Side-chain substitutions in a minibinder against a phospholipid N-methyltransferase

The target was a phospholipid N-methyltransferase from Celerinatantimonas. The site lay mainly near its C-terminus, where a helix, strands and loops presented hydrophobic side chains mixed with charged ones.

Target sequence: MPENQSLFRRLTAPMSAFFQINFIHSKILFARQFLSTPRTVGAIAPSSRFLARKMVEQIDFNSARCIVEIGPGTGVFTDLLIKRRSDHCEIILIETNEVFVQQLNERYGHLDNVRIIHDSGEKINLYKMKYGIEHIDYIVSGIPFSSLPAQVSTNILSTVNKALSPNGRFILFQYSLMKVKTITTWFDITFIERSWANLPPAYVFTCRSKQIQS

Starting 66-residue minibinder: QSIIVIILEAILEELLPSHNKVLKKLAKFFNSKDDDEEEEEELLKEDEEYSSAIMTVMALIEAASQ

The predicted pose of the binder on its target:
Amino acid sequence: MPENQSLFRRLTAPMSAFFQINFIHSKILFARQFLSTPRTVGAIAPSSRFLARKMVEQIDFNSARCIVEIGPGTGVFTDLLIKRRSDHCEIILIETNEVFVQQLNERYGHLDNVRIIHDSGEKINLYKMKYGIEHIDYIVSGIPFSSLPAQVSTNILSTVNKALSPNGRFILFQYSLMKVKTITTWFDITFIERSWANLPPAYVFTCRSKQIQS
Amino acid sequence: QSIIVIILEAILEELLPSHNKVLKKLAKFFNSKDDDEEEEEELLKEDEEYSSAIMTVMALIEAASQ
Repeated sequence: MPENQSLFRRLTAPMSAFFQINFIHSKILFARQFLSTPRTVGAIAPSSRFLARKMVEQIDFNSARCIVEIGPGTGVFTDLLIKRRSDHCEIILIETNEVFVQQLNERYGHLDNVRIIHDSGEKINLYKMKYGIEHIDYIVSGIPFSSLPAQVSTNILSTVNKALSPNGRFILFQYSLMKVKTITTWFDITFIERSWANLPPAYVFTCRSKQIQS
Repeated sequence: QSIIVIILEAILEELLPSHNKVLKKLAKFFNSKDDDEEEEEELLKEDEEYSSAIMTVMALIEAASQ
């Protein structure tokens, strides 16, 4: 009987706070390891999974019919995209690195409605036409955008602006606010969030194409 | 389970929403065509200050939890 209910609520308030703190603590601990440990190619780090969740958080998987990922690498974001997509959603992976293309084919090449393309993300519109894709609802950058050479990043922004549906979203991450003015040449930023599990913490941007007058 | 951790968590619960408000202001500023360098510098400084405070509180919670 319920004299324990009022006491239970008083006890559970600190326990809820305790669970929040342990979650934050694990993010801080991982960030320290990330800074002090040399990264190995192909390793899946806990911060990659937390960033992946932030990167797909704004995606409406119930309505999305086509999602493109640029530079998926080993597929950390790709795993969530495929897990959460509806059965009819096309996933297009565009990757320049031949070793990563081979790994992506081994992992995902058997799946329906998944296409793995060995090419530059600058070529999205070529493949949109080739596959008869009417609408690209989301384009996700699987690599930190600020790490790209300036000409490549500018070409990708221009290409994504053209390829994306009017209500579609471009989702990218960076470790600083550098290049944000370049991004806003082509896009309106609808949402900025921090992923604290990284050191430095990542900025996650959700963007909508600006209309270019002709 | 220390009183210090409880206080630090309460501080963090205030800092995170306040920082989100700064991020919303940054998005609005960057979307505008206004090149007010003073406003940009102030918003970037505010973002850095909240980020530093949040990281400091997270580190203190870790230290106090050992």

The binder met this site with two helices. Helix 1 ran along target strand residues I189, I192 and R194, helix 2 reached target L177, K181 and Y203, and both gathered around target loop residue W196. All structures, and the effect of every substitution, were inferred from computational predictions rather than measured. Each mutant was built on and compared with the incumbent, the best design up to that point.

1. The first mutant changed I to V at position 54, in helix 2, where isoleucine rested against target W196. Predicted binding was about the same, so the starting design remained the incumbent. The binder shifted, but valine still reached W196, suggesting that the extra carbon was dispensable.

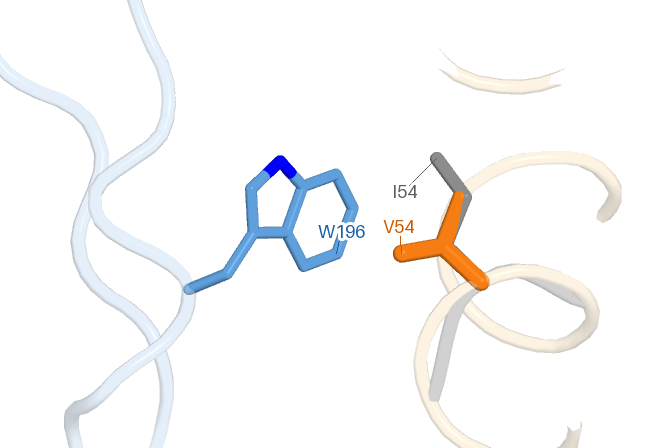
I to V at position 54 beside target W196, with the old binder laid onto the new pose; close-ups show old side chains in gray, new ones in orange and target residues in blue. Only one of the repeated predictions is pictured each time, with dashes for its possible hydrogen bonds; the text counts only contacts that most of the models share.

2. Three substitutions came together: K to E at position 21 in helix 1, and A to M at position 53 and M to L at position 55 in helix 2. Only M55 had steady contacts, with target W196 and P201. This mutant was predicted to bind more tightly and became the incumbent. In an altered pose, M53 reached target T12, L55 kept W196, and E21 had no regular partner. The added methionine contact may have helped, but no substitution was tested alone.

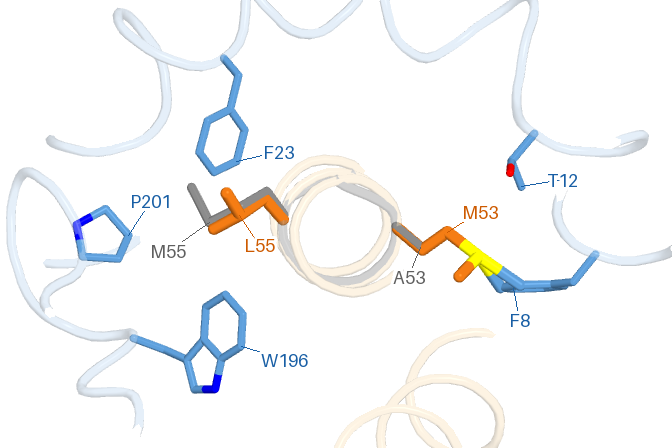
M to L at position 55 and A to M at position 53, with target F8, T12, F23, W196 and P201, the old binder overlaid on the new pose.

3. Next was S to T at position 51, a helix 2 serine touching target W196. Tighter binding was predicted, and the substitution was carried forward. The binder moved, with threonine keeping the W196 contact and hydrogen bonding to target R194. Threonine probably suited this spot because it offers a hydroxyl for the arginine and some nonpolar surface for the tryptophan while staying small.

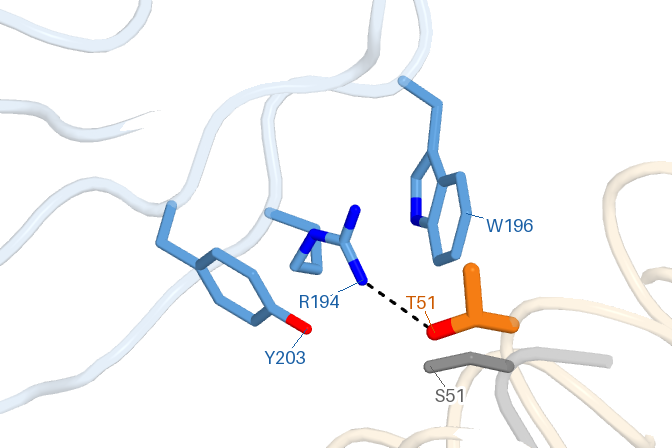
S to T at position 51, with target R194, W196 and Y203.

4. In helix 1, A to E at position 10 was combined with H to E at position 19 and F to Y at position 30. A10 had no lasting contact, H19 lay against target R194 and W196, and F30 against target V180 and K181. Predicted binding hardly changed, and the incumbent stayed. In the shifted complex, E19 formed a salt bridge with R194 and still touched W196, Y30 added target T184, and E10 remained free. The new contacts brought no net benefit, though opposing effects could have cancelled.

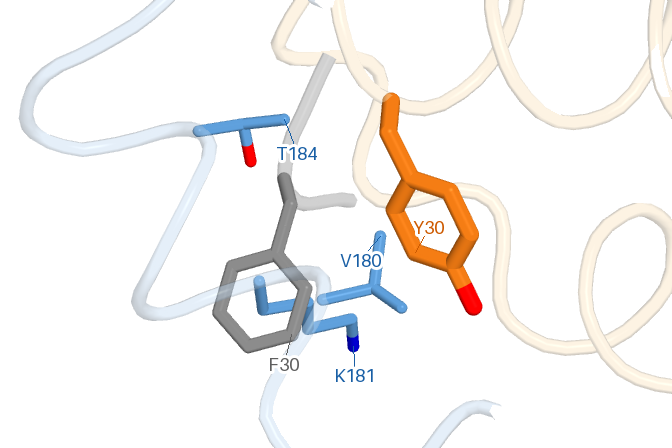
F to Y at position 30, with target V180, K181 and T184.

5. L to Y at position 26 replaced a helix 1 leucine that only grazed target L177 and I192. The mutant was predicted to bind more weakly and was dropped. Tyrosine contacted target L177 and V180 and hydrogen bonded to the L177 backbone, while the displaced binder gained a salt bridge from its D35 to target K181. These apparent gains do not explain the result.

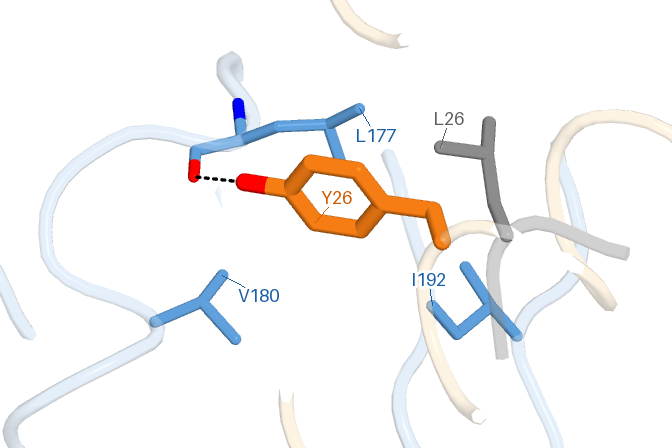
L to Y at position 26, with target L177, V180 and I192.

6. T to F at position 51 exchanged the threonine that hydrogen bonded to target R194 and touched W196. This version was predicted to bind far more weakly, so threonine stayed. Phenylalanine lay against target R194, W196 and P201 without the hydrogen bond. Binder F30 gained target L177, but binder L23 lost target Y203, and the salt bridge from binder E40 to target K181 broke. The ring was probably too bulky here and pushed the helices out of position.

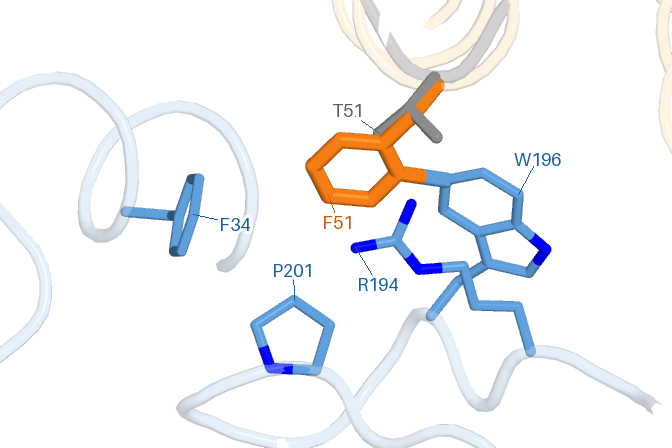
T to F at position 51, with target F34, R194, W196 and P201, the old binder overlaid on the new pose.

7. This mutant carried A to H at position 27 in helix 1, plus D to E at position 47 and M to L at position 58 in helix 2. A27 sat against target I189 and I192, D47 hydrogen bonded to target Y203, and M58 touched target W196. Much weaker binding was predicted, and none was kept. In the changed pose, H27 retained both isoleucines and hydrogen bonded to the I189 backbone. E47 kept Y203, reached target L177 and formed a salt bridge with target R194. However, L58 only brushed W196, and binder N31 lost target D188. Crowding at position 27 or poorer coverage of W196 could be responsible, but the effects cannot be separated.

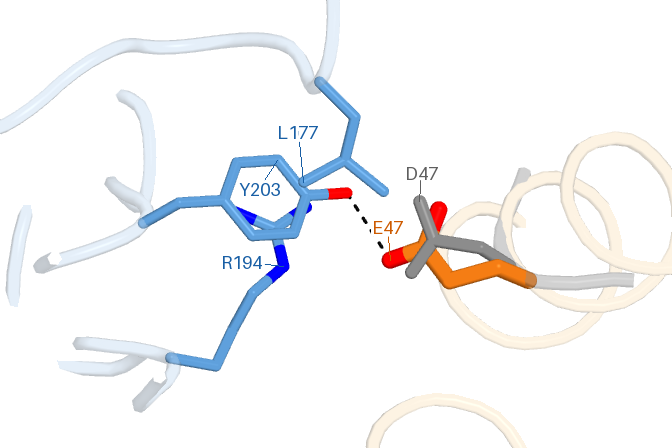
D to E at position 47, with target L177, R194 and Y203, the old binder overlaid on the new pose.

8. A to Y at position 59 enlarged a helix 2 residue with no consistent target contact. Predicted affinity stayed level, leaving the incumbent in place. Although the pose moved, tyrosine also found no partner, presumably because this position lay outside the interface.

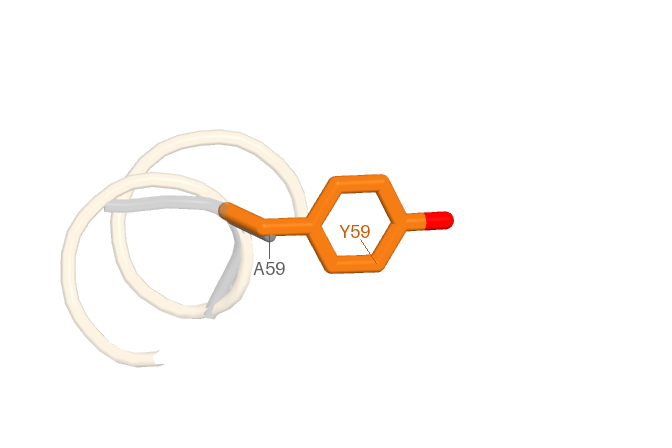
A to Y at position 59, the old binder overlaid on the new pose, with no target residue near enough to draw.

9. H to Y at position 19 changed the helix 1 histidine lying against target R194 and W196. The mutant was predicted to bind more tightly and took over as incumbent. Tyrosine kept both contacts and added a hydrogen bond to R194, although binder L23 lost target Y203 as the pose adjusted. A broad ring with a polar tip probably suited both neighbours. Glutamate had also engaged R194 without a net gain, but it lacked a ring and came with two other substitutions.

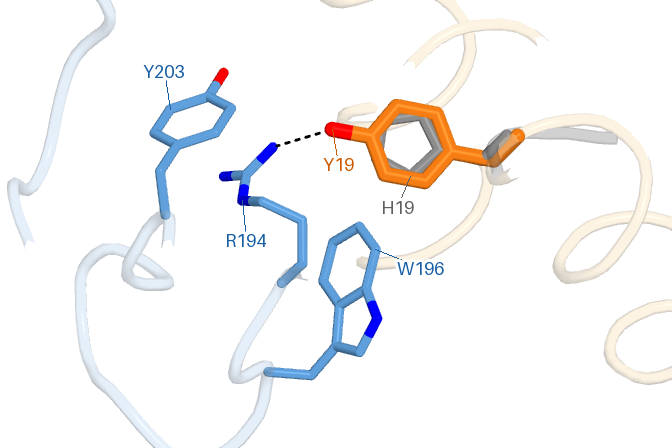
H to Y at position 19, with target R194, W196 and Y203, the old binder overlaid on the new pose.

10. V to T at position 57 put a hydroxyl on a helix 2 residue that lacked a steady target partner. There was no appreciable change in predicted binding, and valine was retained. The similarly sized threonine just skimmed target F19, apparently too lightly to matter.

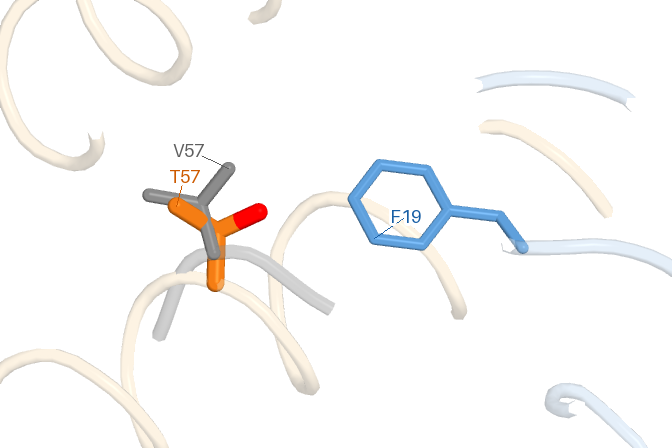
V to T at position 57, with target F19.

11. L to E at position 23 replaced the helix 1 leucine resting on target I192 and E193. The mutant was predicted to bind far more weakly and was discarded. The complex could not be modelled reliably, so its contacts are unknown. A likely explanation is that glutamate removed hydrophobic contact with I192 while placing a negative charge beside E193.

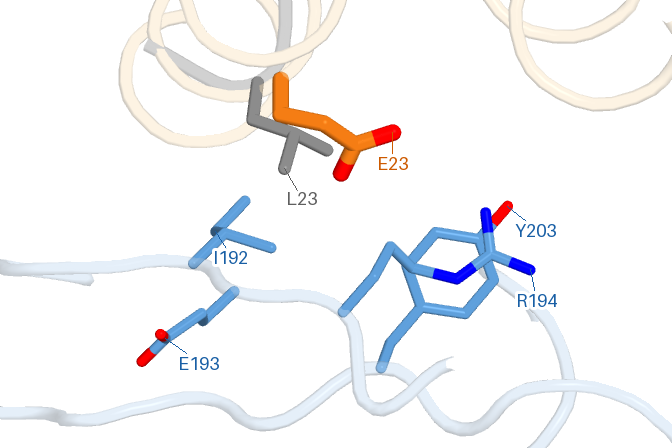
L to E at position 23, with target I192, E193, R194 and Y203, the mutant overlaid on the earlier design's pose.

12. N to R at position 20 altered a helix 1 asparagine with no persistent target contact. The mutant was predicted to bind about as well as the incumbent, which stayed. The pose shifted, yet arginine formed no lasting interaction, even with nearby target E193. Its charge probably remained in solvent.

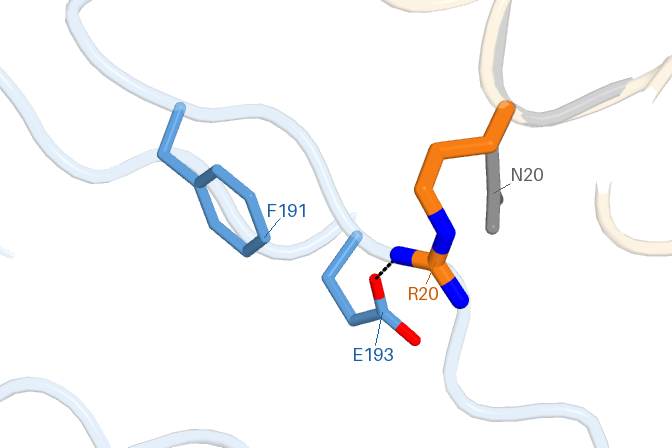
N to R at position 20, with target F191 and E193, the old binder overlaid on the new pose.

13. D to P at position 47 replaced a helix 2 aspartate that by now formed a salt bridge with target R194 as well as its hydrogen bond to Y203. Predicted binding was much weaker, so aspartate was kept. Proline touched only target L177. In the rearranged complex, binder Y19 hydrogen bonded to Y203 and binder F30 reached target T184, while binder L26 lost L177. Losing the carboxylate probably hurt, and proline may also have distorted the helix, since it cannot donate a backbone hydrogen bond.

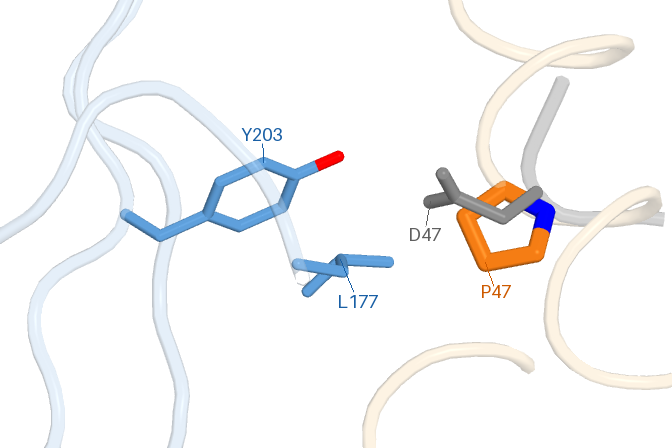
D to P at position 47, with target L177 and Y203, the old binder overlaid on the new pose.

14. S to A at position 52 removed the hydroxyl from a helix 2 serine without a regular target contact. Predicted binding was essentially unchanged, and the incumbent stood. The pose moved, but alanine was equally unengaged, suggesting that this hydroxyl had no role at the interface.

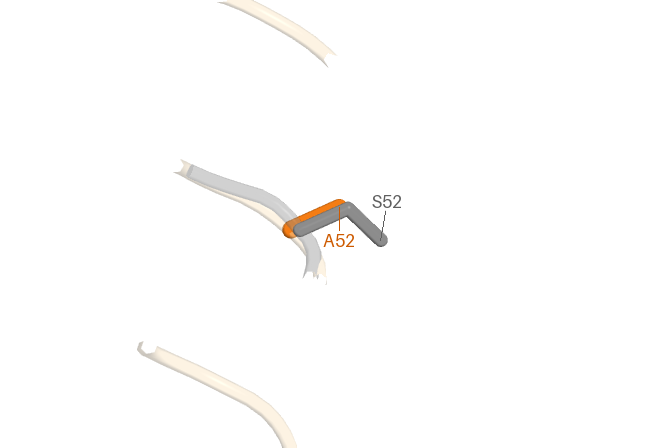
S to A at position 52, the old binder overlaid on the new pose, with no target residue near enough to draw.

15. A to I at position 63 added bulk near the end of helix 2, where alanine had no stable target contact. The two designs were predicted to bind similarly, so alanine stayed. Isoleucine made only glancing contact with target L29 and probably buried little surface.

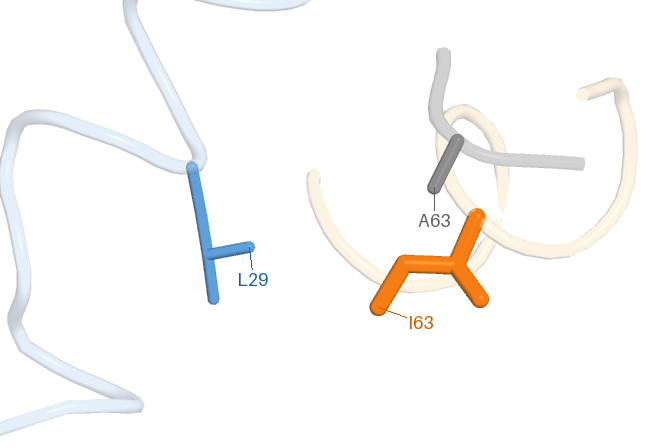
A to I at position 63, with target L29.

16. L to K at position 16 swapped a helix 1 leucine that leaned on target W196. Predicted affinity held about steady, and the substitution was not adopted. The binder shifted, and lysine had no sustained contact. The leucine's contact seemed expendable, perhaps because several other binder residues surrounded W196.

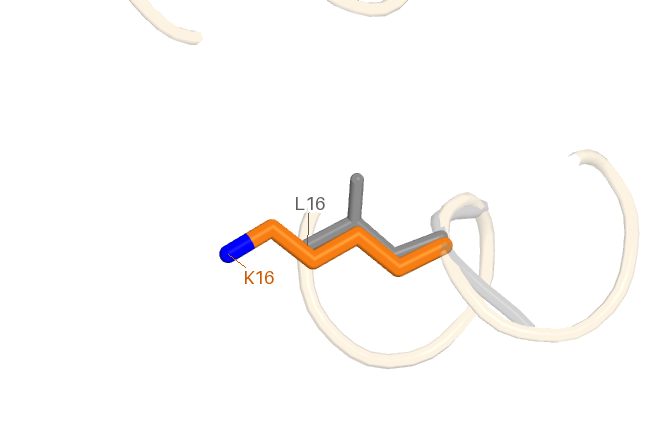
L to K at position 16, the old binder overlaid on the new pose, with no target residue near enough to draw.

The best design overall was mutant 9, predicted to bind far more tightly than the start, with a confidently modelled interface. It carried H to Y at position 19, K to E at position 21, S to T at position 51, A to M at position 53 and M to L at position 55.

Final sequence: QSIIVIILEAILEELLPSYNEVLKKLAKFFNSKDDDEEEEEELLKEDEEYTSMILTVMALIEAASQ

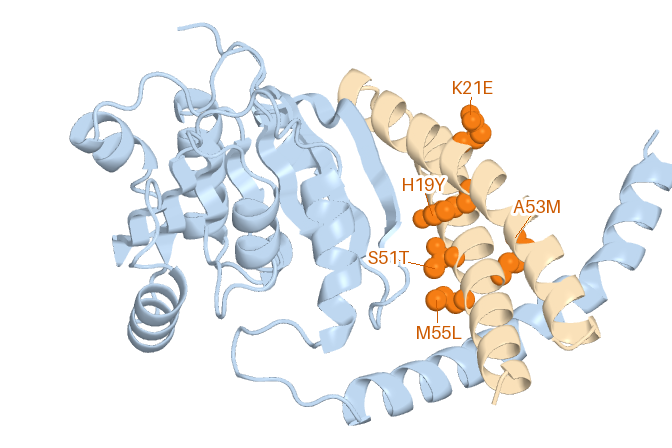
The whole final complex, with the target pale blue, the binder pale orange and side chains that differ from the start as orange spheres.

The predictions favored a binder that gave target R194 polar partners while covering W196. Tyrosine at binder position 19 and threonine at 51 each did both, and aspartate at 47 linked target R194 and Y203. Binder L16, I54, L55 and M58 completed the hydrophobic surroundings of W196, although 16 tolerated lysine and 54 valine.

Along the target strands, the favored design placed a hydrophobic leucine at binder position 23, a small alanine at 27 and an asparagine at 31 that hydrogen bonded to the target I189 backbone. Binder L26, F30 and L44 covered the patch around target L177 and V180, and binder E40 paired with target K181.

The predictions argued against a negative charge at binder position 23, proline at 47, a bulky ring at 51 and, less strongly, tyrosine at 26. They also disfavored the combination of histidine at 27, glutamate at 47 and leucine at 58. The substitutions tried at peripheral positions 20, 52, 57, 59 and 63 made little difference, and extra contacts alone did not ensure tighter predicted binding.